Designing an antibody against a Pontibacillus DUF1878 family protein

How can an antibody grip a surface where acidic and basic side chains alternate, mixed with nonpolar groups and loop backbone that needs hydrogen-bond partners? That is the problem posed by this site on a DUF1878 family protein from Pontibacillus. All structures and binding effects here come from computer prediction, not laboratory measurement.

The target sequence: MHYEEKIVAYAEMFNQKKDYVQCHHISREMLLEGEHRDVAKCLATLSALLEQAEKEKWAGYQKLYSKLMLQLNQVEGFPFDRPSLIRQLQTFDEQVKQSVEVPTIILYKTM

The starting antibody Fv: VH: QVQLQESGPELVKPGASVKISCKASGYTFTNYGMSWVKQSNGKSLEWIGIIRTLNGKINYNQKFKGKATLTVDQASSTAYMQLNSLTSEDSAVYYCVRMNYSLMKFDYWGQGTTLTVSS VL: DIVLTQSPSSIYASLGERVTLTCKASQDLLNYLNWFQQKPGKSPKTLIYRASNLADGVPSRFSGGGSGQDYSLTISSLEFEDIGIYYCLQLVDTPKTFGGGTRLEIK

Co-folded model of the target and the binder:
Amino acid sequence: MHYEEKIVAYAEMFNQKKDYVQCHHISREMLLEGEHRDVAKCLATLSALLEQAEKEKWAGYQKLYSKLMLQLNQVEGFPFDRPSLIRQLQTFDEQVKQSVEVPTIILYKTM
Amino acid sequence: QVQLQESGPELVKPGASVKISCKASGYTFTNYGMSWVKQSNGKSLEWIGIIRTLNGKINYNQKFKGKATLTVDQASSTAYMQLNSLTSEDSAVYYCVRMNYSLMKFDYWGQGTTLTVSS
Amino acid sequence: DIVLTQSPSSIYASLGERVTLTCKASQDLLNYLNWFQQKPGKSPKTLIYRASNLADGVPSRFSGGGSGQDYSLTISSLEFEDIGIYYCLQLVDTPKTFGGGTRLEIK
């Protein structure tokens, strides 16, 4: 499966299915293939972050949040709207421990 | 005032199933999680799991996965826990407890449901 | 799983005495620790949340402290109504886990 097809699959799994375990699997496959490694790392960290939040594993969550924000600051060629994702993550971080539901994040295409 | 009213004591045979209810009142049910706790021998406490009352998502303690099933009925503001394939090791007092996510606090406890599994 | 070790297992103390209970965790709890009290024959009542915050309606003689892996509950002046078992609870990770309890008795 080519890089572009994996990005589409990741986005559908993330936005529609909210299956962050499968999202993590897709991004790990991207890492193993060696192409676009910085993008793959961001997507793996994003998936793992949401897994930890859903499982209420807050120690791991906090480490991954810090890691993801650094990765997003450095990544080039990110296939989604990065300013949107960063804003959503900041709001998510403020709310997730204080909410009966895990808040929703949506990946938007770049324009 | 917040109140969690559990169903009454249960005396059951091994191999049976039981469903314990926890009726919530005095607050908006869907704004808080509901957790279940087992207390054995009047002291030993184990977390069974938590259900997010608005969307029904559950985190189980792996030890109780397959033993316990958590559900909610939003219309009646009631949480349920079903315990299957009962053995004498399931004899305990079971509490529902409200999870206040904003405070990271188990803030209100039910009165407890005593389960006795006896042949 | 995070292990919470409470000590001592029992305390025998006089009215008016200052009493301190400890809860040691196997890893950092990020202060997501509750203390609760269970009086004989009663359901639990939460006293402290996020390590140091007093729950509503709890007398000011109760206080919580500590951070990281080491936490404490203090009763500044013991009263007869304080008899019971005290537990710590961590909410940082699933499975949520409890300490083994400290039994408080009055001489």

Residues are numbered sequentially along each chain. Each mutant is made from, and compared with, the best design so far, called the working design.

1. Heavy-chain M104, in CDR-H3, rests against target W58. Would you expect M104->W to destabilise the complex? No, predicted stability stays about the same, so methionine remains. The indole keeps the W58 contact, reaches target K97 and hydrogen-bonds to its backbone. However, heavy-chain K57 loses its salt bridge with target E54, and such losses may cancel the gain.

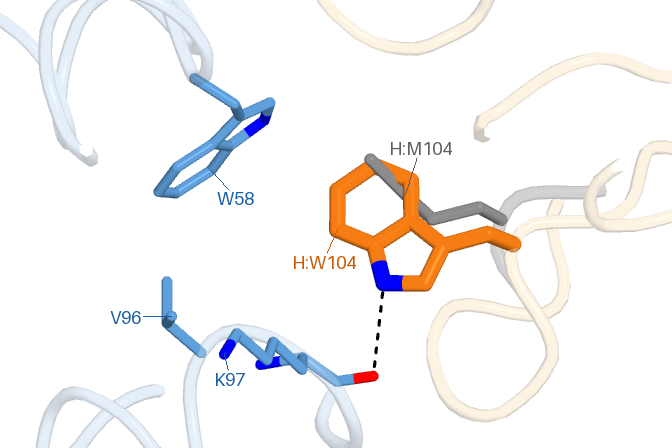
Heavy-chain M104->W near target W58 and K97, with the old side chain gray, the new one orange and target residues blue. Throughout, dashed lines are the polar contacts of just the one model drawn; the text goes by what most predictions agree on, which may be fewer bonds.

2. Heavy-chain R52, in CDR-H2, forms a salt bridge with target E56, hydrogen-bonds to the backbone of target S99 and V100, and leans on V100. Should we expect R52->L to boost binding? No, expect a steep decline in predicted binding. The model cannot place this mutant reliably. Leucine has neither charge nor side-chain donors, so it probably cannot tie these target loops together.

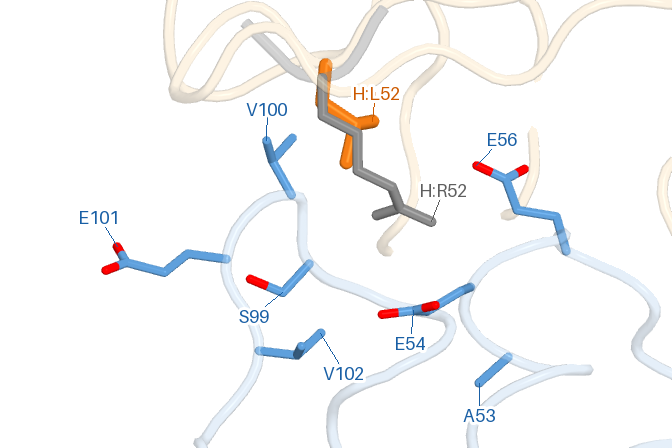
Heavy-chain R52->L near target E56, S99 and V100.

3. Heavy-chain I50 grazes target E56, beside R52. Light-chain T94, in CDR-L3, lies against E56 and hydrogen-bonds along target K55 to K57. Is heavy-chain I50->H/R52->I with light-chain T94->Y harmful or helpful? Very harmful, by prediction, leaving no trustworthy pose. Losing the arginine could be enough, though the substitutions cannot be judged separately.

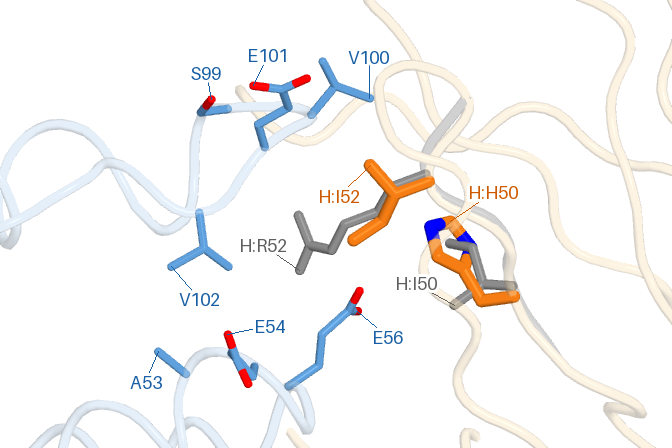
Heavy-chain I50->H/R52->I near target E56, S99 and V100, overlaid on the earlier design's pose.

4. Light-chain T94 meets the backbone of target K55 and E56, as well as K57. Would you expect T94->S to destabilise the complex? Yes, it is predicted to be less stable. Serine keeps only the K55 hydrogen bond, and neighbouring light-chain D93 loses its bonds to the target backbone. Threonine's methyl group may hold this stretch of CDR-L3 in register.

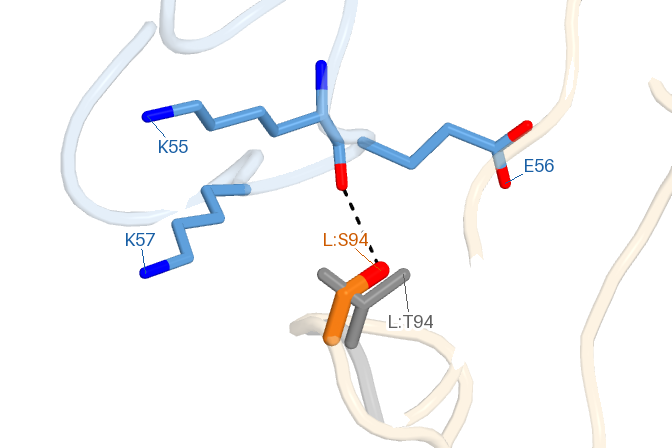
Light-chain T94->S beside target K55, E56 and K57.

5. Light-chain D93 touches target K57 and hydrogen-bonds to the backbone of target W58 and A59. Should we expect D93->L to boost binding? No, predicted binding falls sharply, and no dependable pose emerges. Leucine is similarly branched but nonpolar, so it probably leaves backbone NH groups without the acceptor that aspartate supplies.

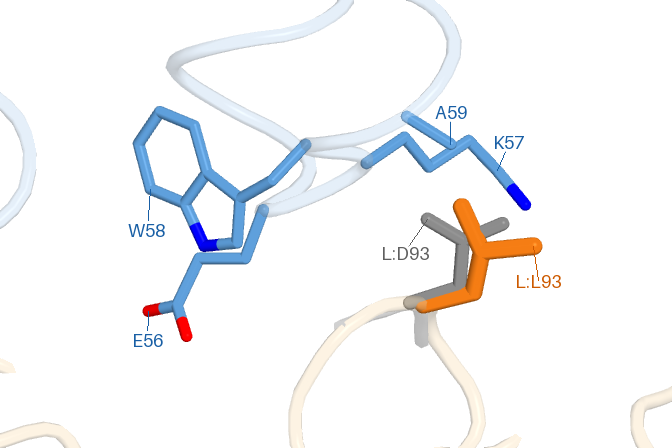
Light-chain D93->L near target K57, W58 and A59, overlaid on the earlier design's pose.

6. Heavy-chain R52 links target E56 to the S99 and V100 backbone. Is R52->Y, which offers a ring and a hydroxyl, harmful or helpful? Very harmful, the model suggests, and its placement is uncertain. With leucine and tyrosine both faring badly, the position seems to need arginine's charge and spread of donors.

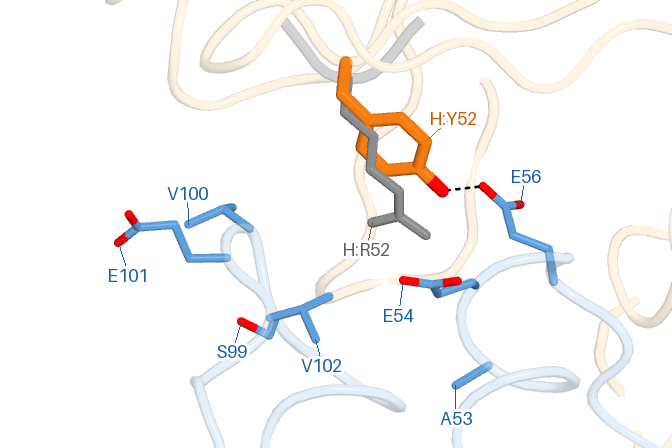
Heavy-chain R52->Y near target E56, S99 and V100.

7. Heavy-chain N31, in CDR-H1, only brushes target V100. Would you expect N31->I to destabilise the complex? No, computed stability is essentially unchanged, and asparagine stays. Isoleucine makes the same glancing contact, probably too distant for a nonpolar side chain to bury useful surface.

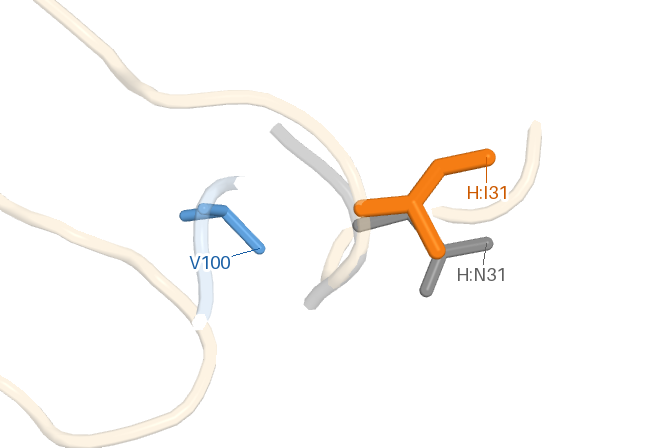
Heavy-chain N31->I near target V100.

8. Light-chain K96, in CDR-L3, forms a salt bridge with target E56 and hydrogen-bonds to its backbone. Should we expect K96->R to boost binding? Yes, a boost is predicted, and this mutant becomes the working design. Arginine keeps both interactions, while heavy-chain R52 now also presses against E56. The broad guanidinium group may hold the glutamate better than lysine's amine does.

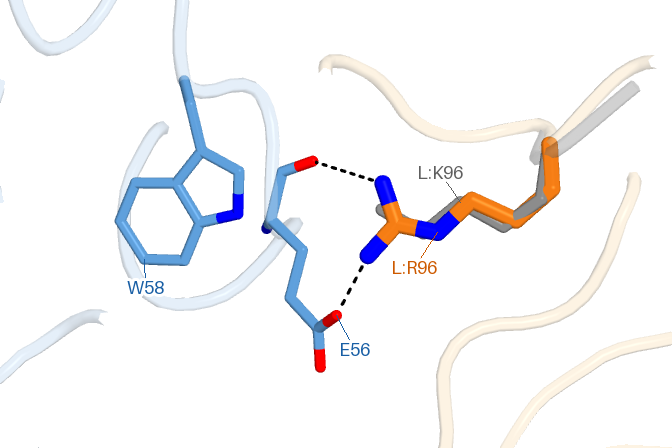
Light-chain K96->R near target E56 and W58.

9. Heavy-chain Y101, in CDR-H3, hydrogen-bonds to target E56 and lies against it and target Q98 to V100. In CDR-L1, light-chain Q27 skims target A59, and Y32 touches and hydrogen-bonds to target K97. Is heavy-chain Y101->L with light-chain Q27->W/Y32->D harmful or helpful? Very harmful, according to the model, which finds no convincing pose. Removing both hydrogen-bonding rings is a plausible cause, but no substitution is isolated.

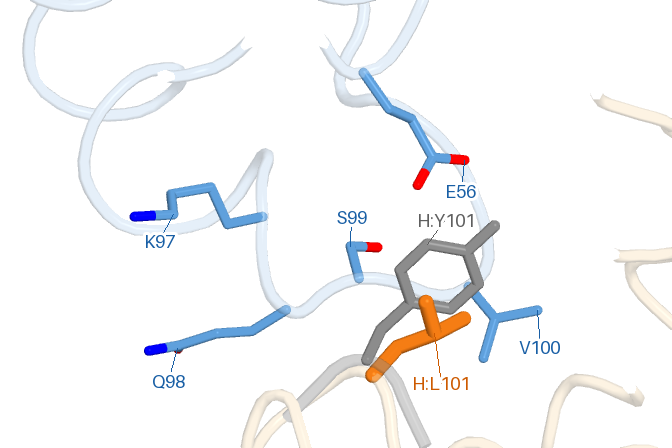
Heavy-chain Y101->L near target E56 and Q98 to V100.

10. In CDR-H2, heavy-chain N55 now just grazes target E101, and heavy-chain K57 pairs with target E54. Heavy-chain Y101 contacts target E56 and Q98 to V100. Would you expect heavy-chain N55->F/K57->R/Y101->H to destabilise the complex? No, it is predicted to be more stable, and all three substitutions enter the working design. F55 rests against target E101, while R57 forms a salt bridge with E101 and hydrogen-bonds to the E54 backbone. H101 keeps the E56 hydrogen bond and the Q98 to V100 contacts. Fuller engagement of E101 may explain the gain, though credit cannot be divided.

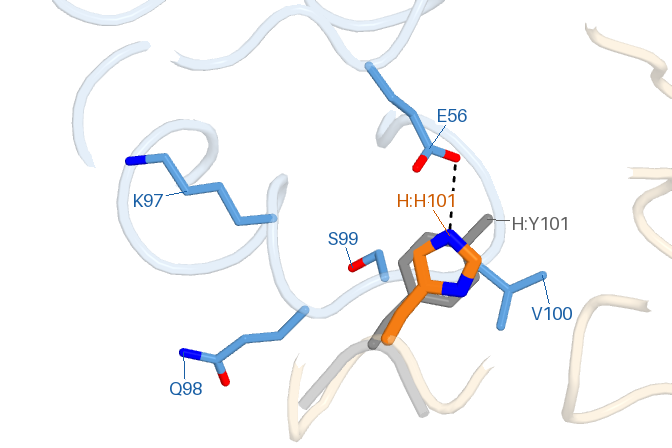
Heavy-chain Y101->H near target E56 and Q98 to V100.

11. Light-chain D93 still touches target K57 and bonds to the backbone of target W58 and A59. Should we expect D93->E to boost binding? No, expect a decline in modelled binding. Glutamate keeps the K57 contact but loses the backbone bonds. Its extra methylene probably misplaces the carboxylate, so length appears to matter as well as polarity.

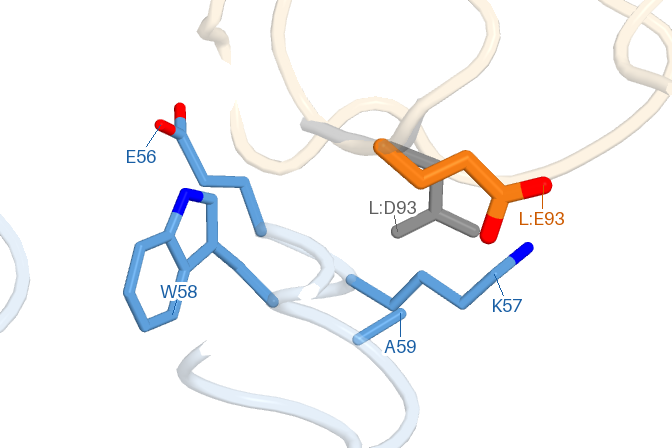
Light-chain D93->E beside target K57, W58 and A59.

12. Light-chain V92 lies against target W58 and A59 and shares a backbone hydrogen bond with W58. With D93 and T94, it tracks the target from K55 to A59. Is light-chain V92->F/D93->E/T94->Y harmful or helpful? Very harmful, by prediction, with no reliable placement. Glutamate is already unfavourable alone, and the added rings may crowd the closely paired backbones.

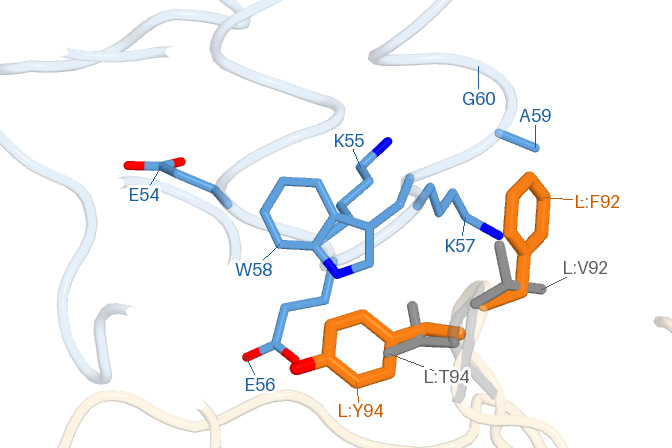
Light-chain V92->F/T94->Y along target K55 to A59, overlaid on the earlier design's pose.

13. Heavy-chain H101 bonds to target E56 and touches Q98 to V100, heavy-chain S102 skims target Q98, and light-chain T94 follows target K55 to K57. Would you expect heavy-chain H101->Y/S102->Y with light-chain T94->S to destabilise the complex? Yes, predicted stability drops greatly. Both tyrosines touch Q98, but heavy-chain R57 loses its salt bridge with target E101. Light-chain S94 merely touches target K57, and D93 loses its backbone bonds. This echoes mutant 4, so the serine probably contributes.

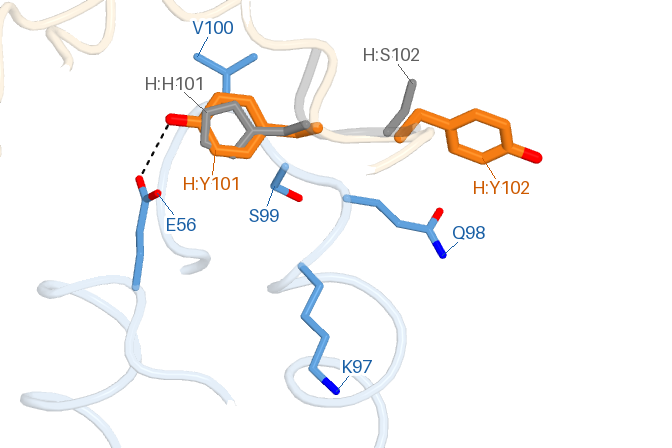
Heavy-chain H101->Y/S102->Y near target E56 and Q98 to V100.

14. Light-chain L91, in CDR-L3, has only marginal contact with target W58. Should we expect L91->K to boost binding? No, a large decline is predicted. Lysine is equally marginal, so the contacts do not explain the result. Perhaps a charge here disturbs the packing that supports the antibody's loops.

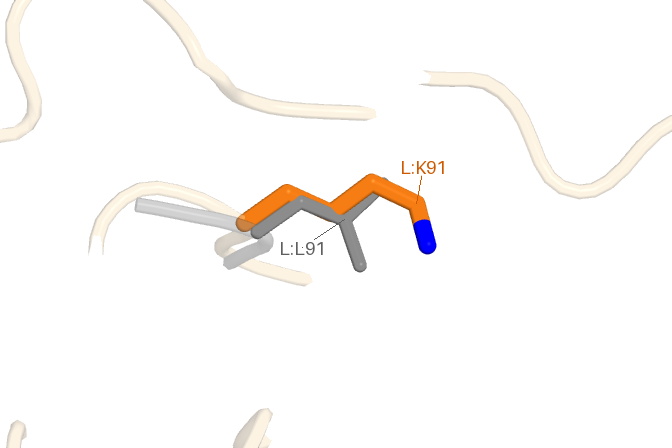
Light-chain L91->K, with no target residue close enough to be drawn.

15. Light-chain Y32 now rests against target K97 without a hydrogen bond. Is Y32->W harmful or helpful? Harmful, the prediction suggests. Tryptophan keeps K97 and adds target W58, so lost contacts are not the explanation. The large, rigid indole may fit awkwardly.

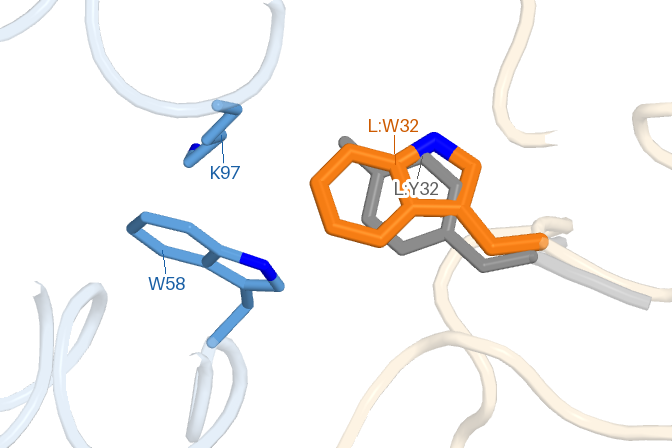
Light-chain Y32->W beside target W58 and K97.

16. Light-chain Y32 again starts from its contact with target K97. Would you expect Y32->M to destabilise the complex? No, the modelled complex is stabilised, and methionine joins the working design. It touches target W58 and K97, and heavy-chain M104 now reaches K97 too. Since tryptophan touches the same residues, methionine's advantage probably lies in a slim, flexible chain that adapts to them.

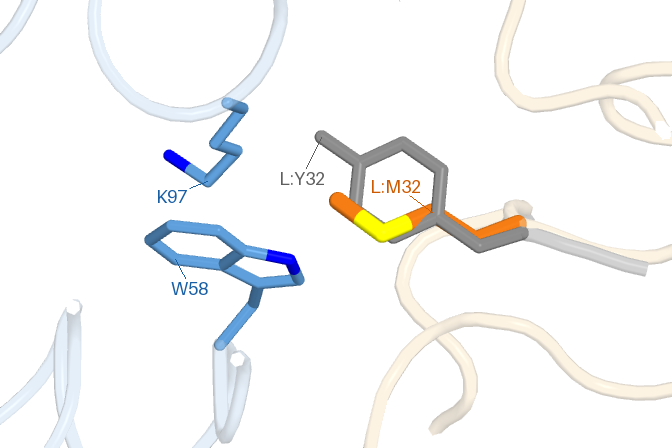
Light-chain Y32->M beside target W58 and K97.

17. Heavy-chain Y32, in CDR-H1, brushes target V100, heavy-chain S102 grazes target Q98, and light-chain R96 forms a salt bridge with target E56. Should we expect heavy-chain Y32->N/S102->T with light-chain R96->Y to boost binding? No, predicted binding is far weaker. N32 stays peripheral and T102 meets Q98, while Y96 offers E56 only a neutral hydrogen bond. Heavy-chain H101 and M104 also lose contacts. The missing salt bridge is a likely contributor, though it is not tested alone.

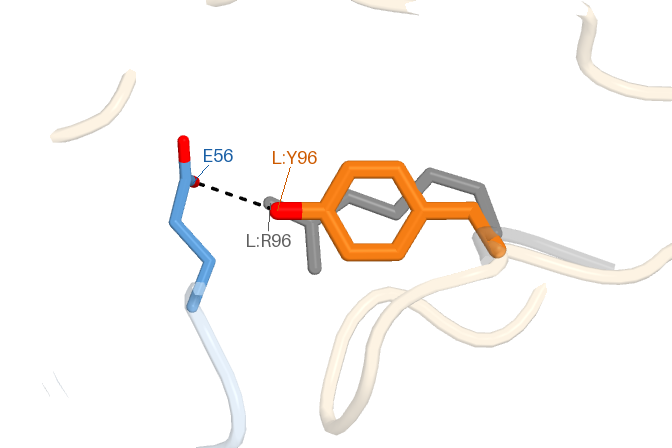
Light-chain R96->Y near target E56.

The best design overall is mutant 16, carrying heavy-chain N55->F/K57->R/Y101->H and light-chain Y32->M/K96->R. It is predicted to bind far better than the start, with a confidently modelled interface.

Its sequence: VH: QVQLQESGPELVKPGASVKISCKASGYTFTNYGMSWVKQSNGKSLEWIGIIRTLFGRINYNQKFKGKATLTVDQASSTAYMQLNSLTSEDSAVYYCVRMNHSLMKFDYWGQGTTLTVSS VL: DIVLTQSPSSIYASLGERVTLTCKASQDLLNMLNWFQQKPGKSPKTLIYRASNLADGVPSRFSGGGSGQDYSLTISSLEFEDIGIYYCLQLVDTPRTFGGGTRLEIK

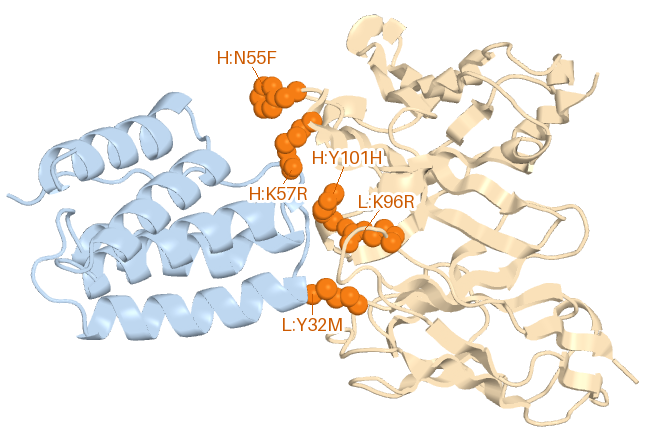
The final complex, with the target pale blue, the antibody pale orange and side chains that differ from the start as orange spheres.

What does this target want? The predictions favour surrounding target E56 with arginines at heavy-chain 52 and light-chain 96, plus a hydrogen-bonding ring at heavy-chain 101. They favour light-chain V92, D93 and T94 along the target's K55 to A59 backbone, with aspartate's short reach and threonine's methyl preserved. Flexible methionine at light-chain 32 suits target W58 and K97. Heavy-chain F55 and R57 engage target E101, although they are supported only as a set with H101.

The predictions argue against removing positive charge around target E56, making light-chain 93 longer or nonpolar, trimming light-chain 94 to serine, crowding that stretch with rings, or placing lysine at light-chain 91 or tryptophan at light-chain 32. Extra contacts alone do not ensure better predicted binding.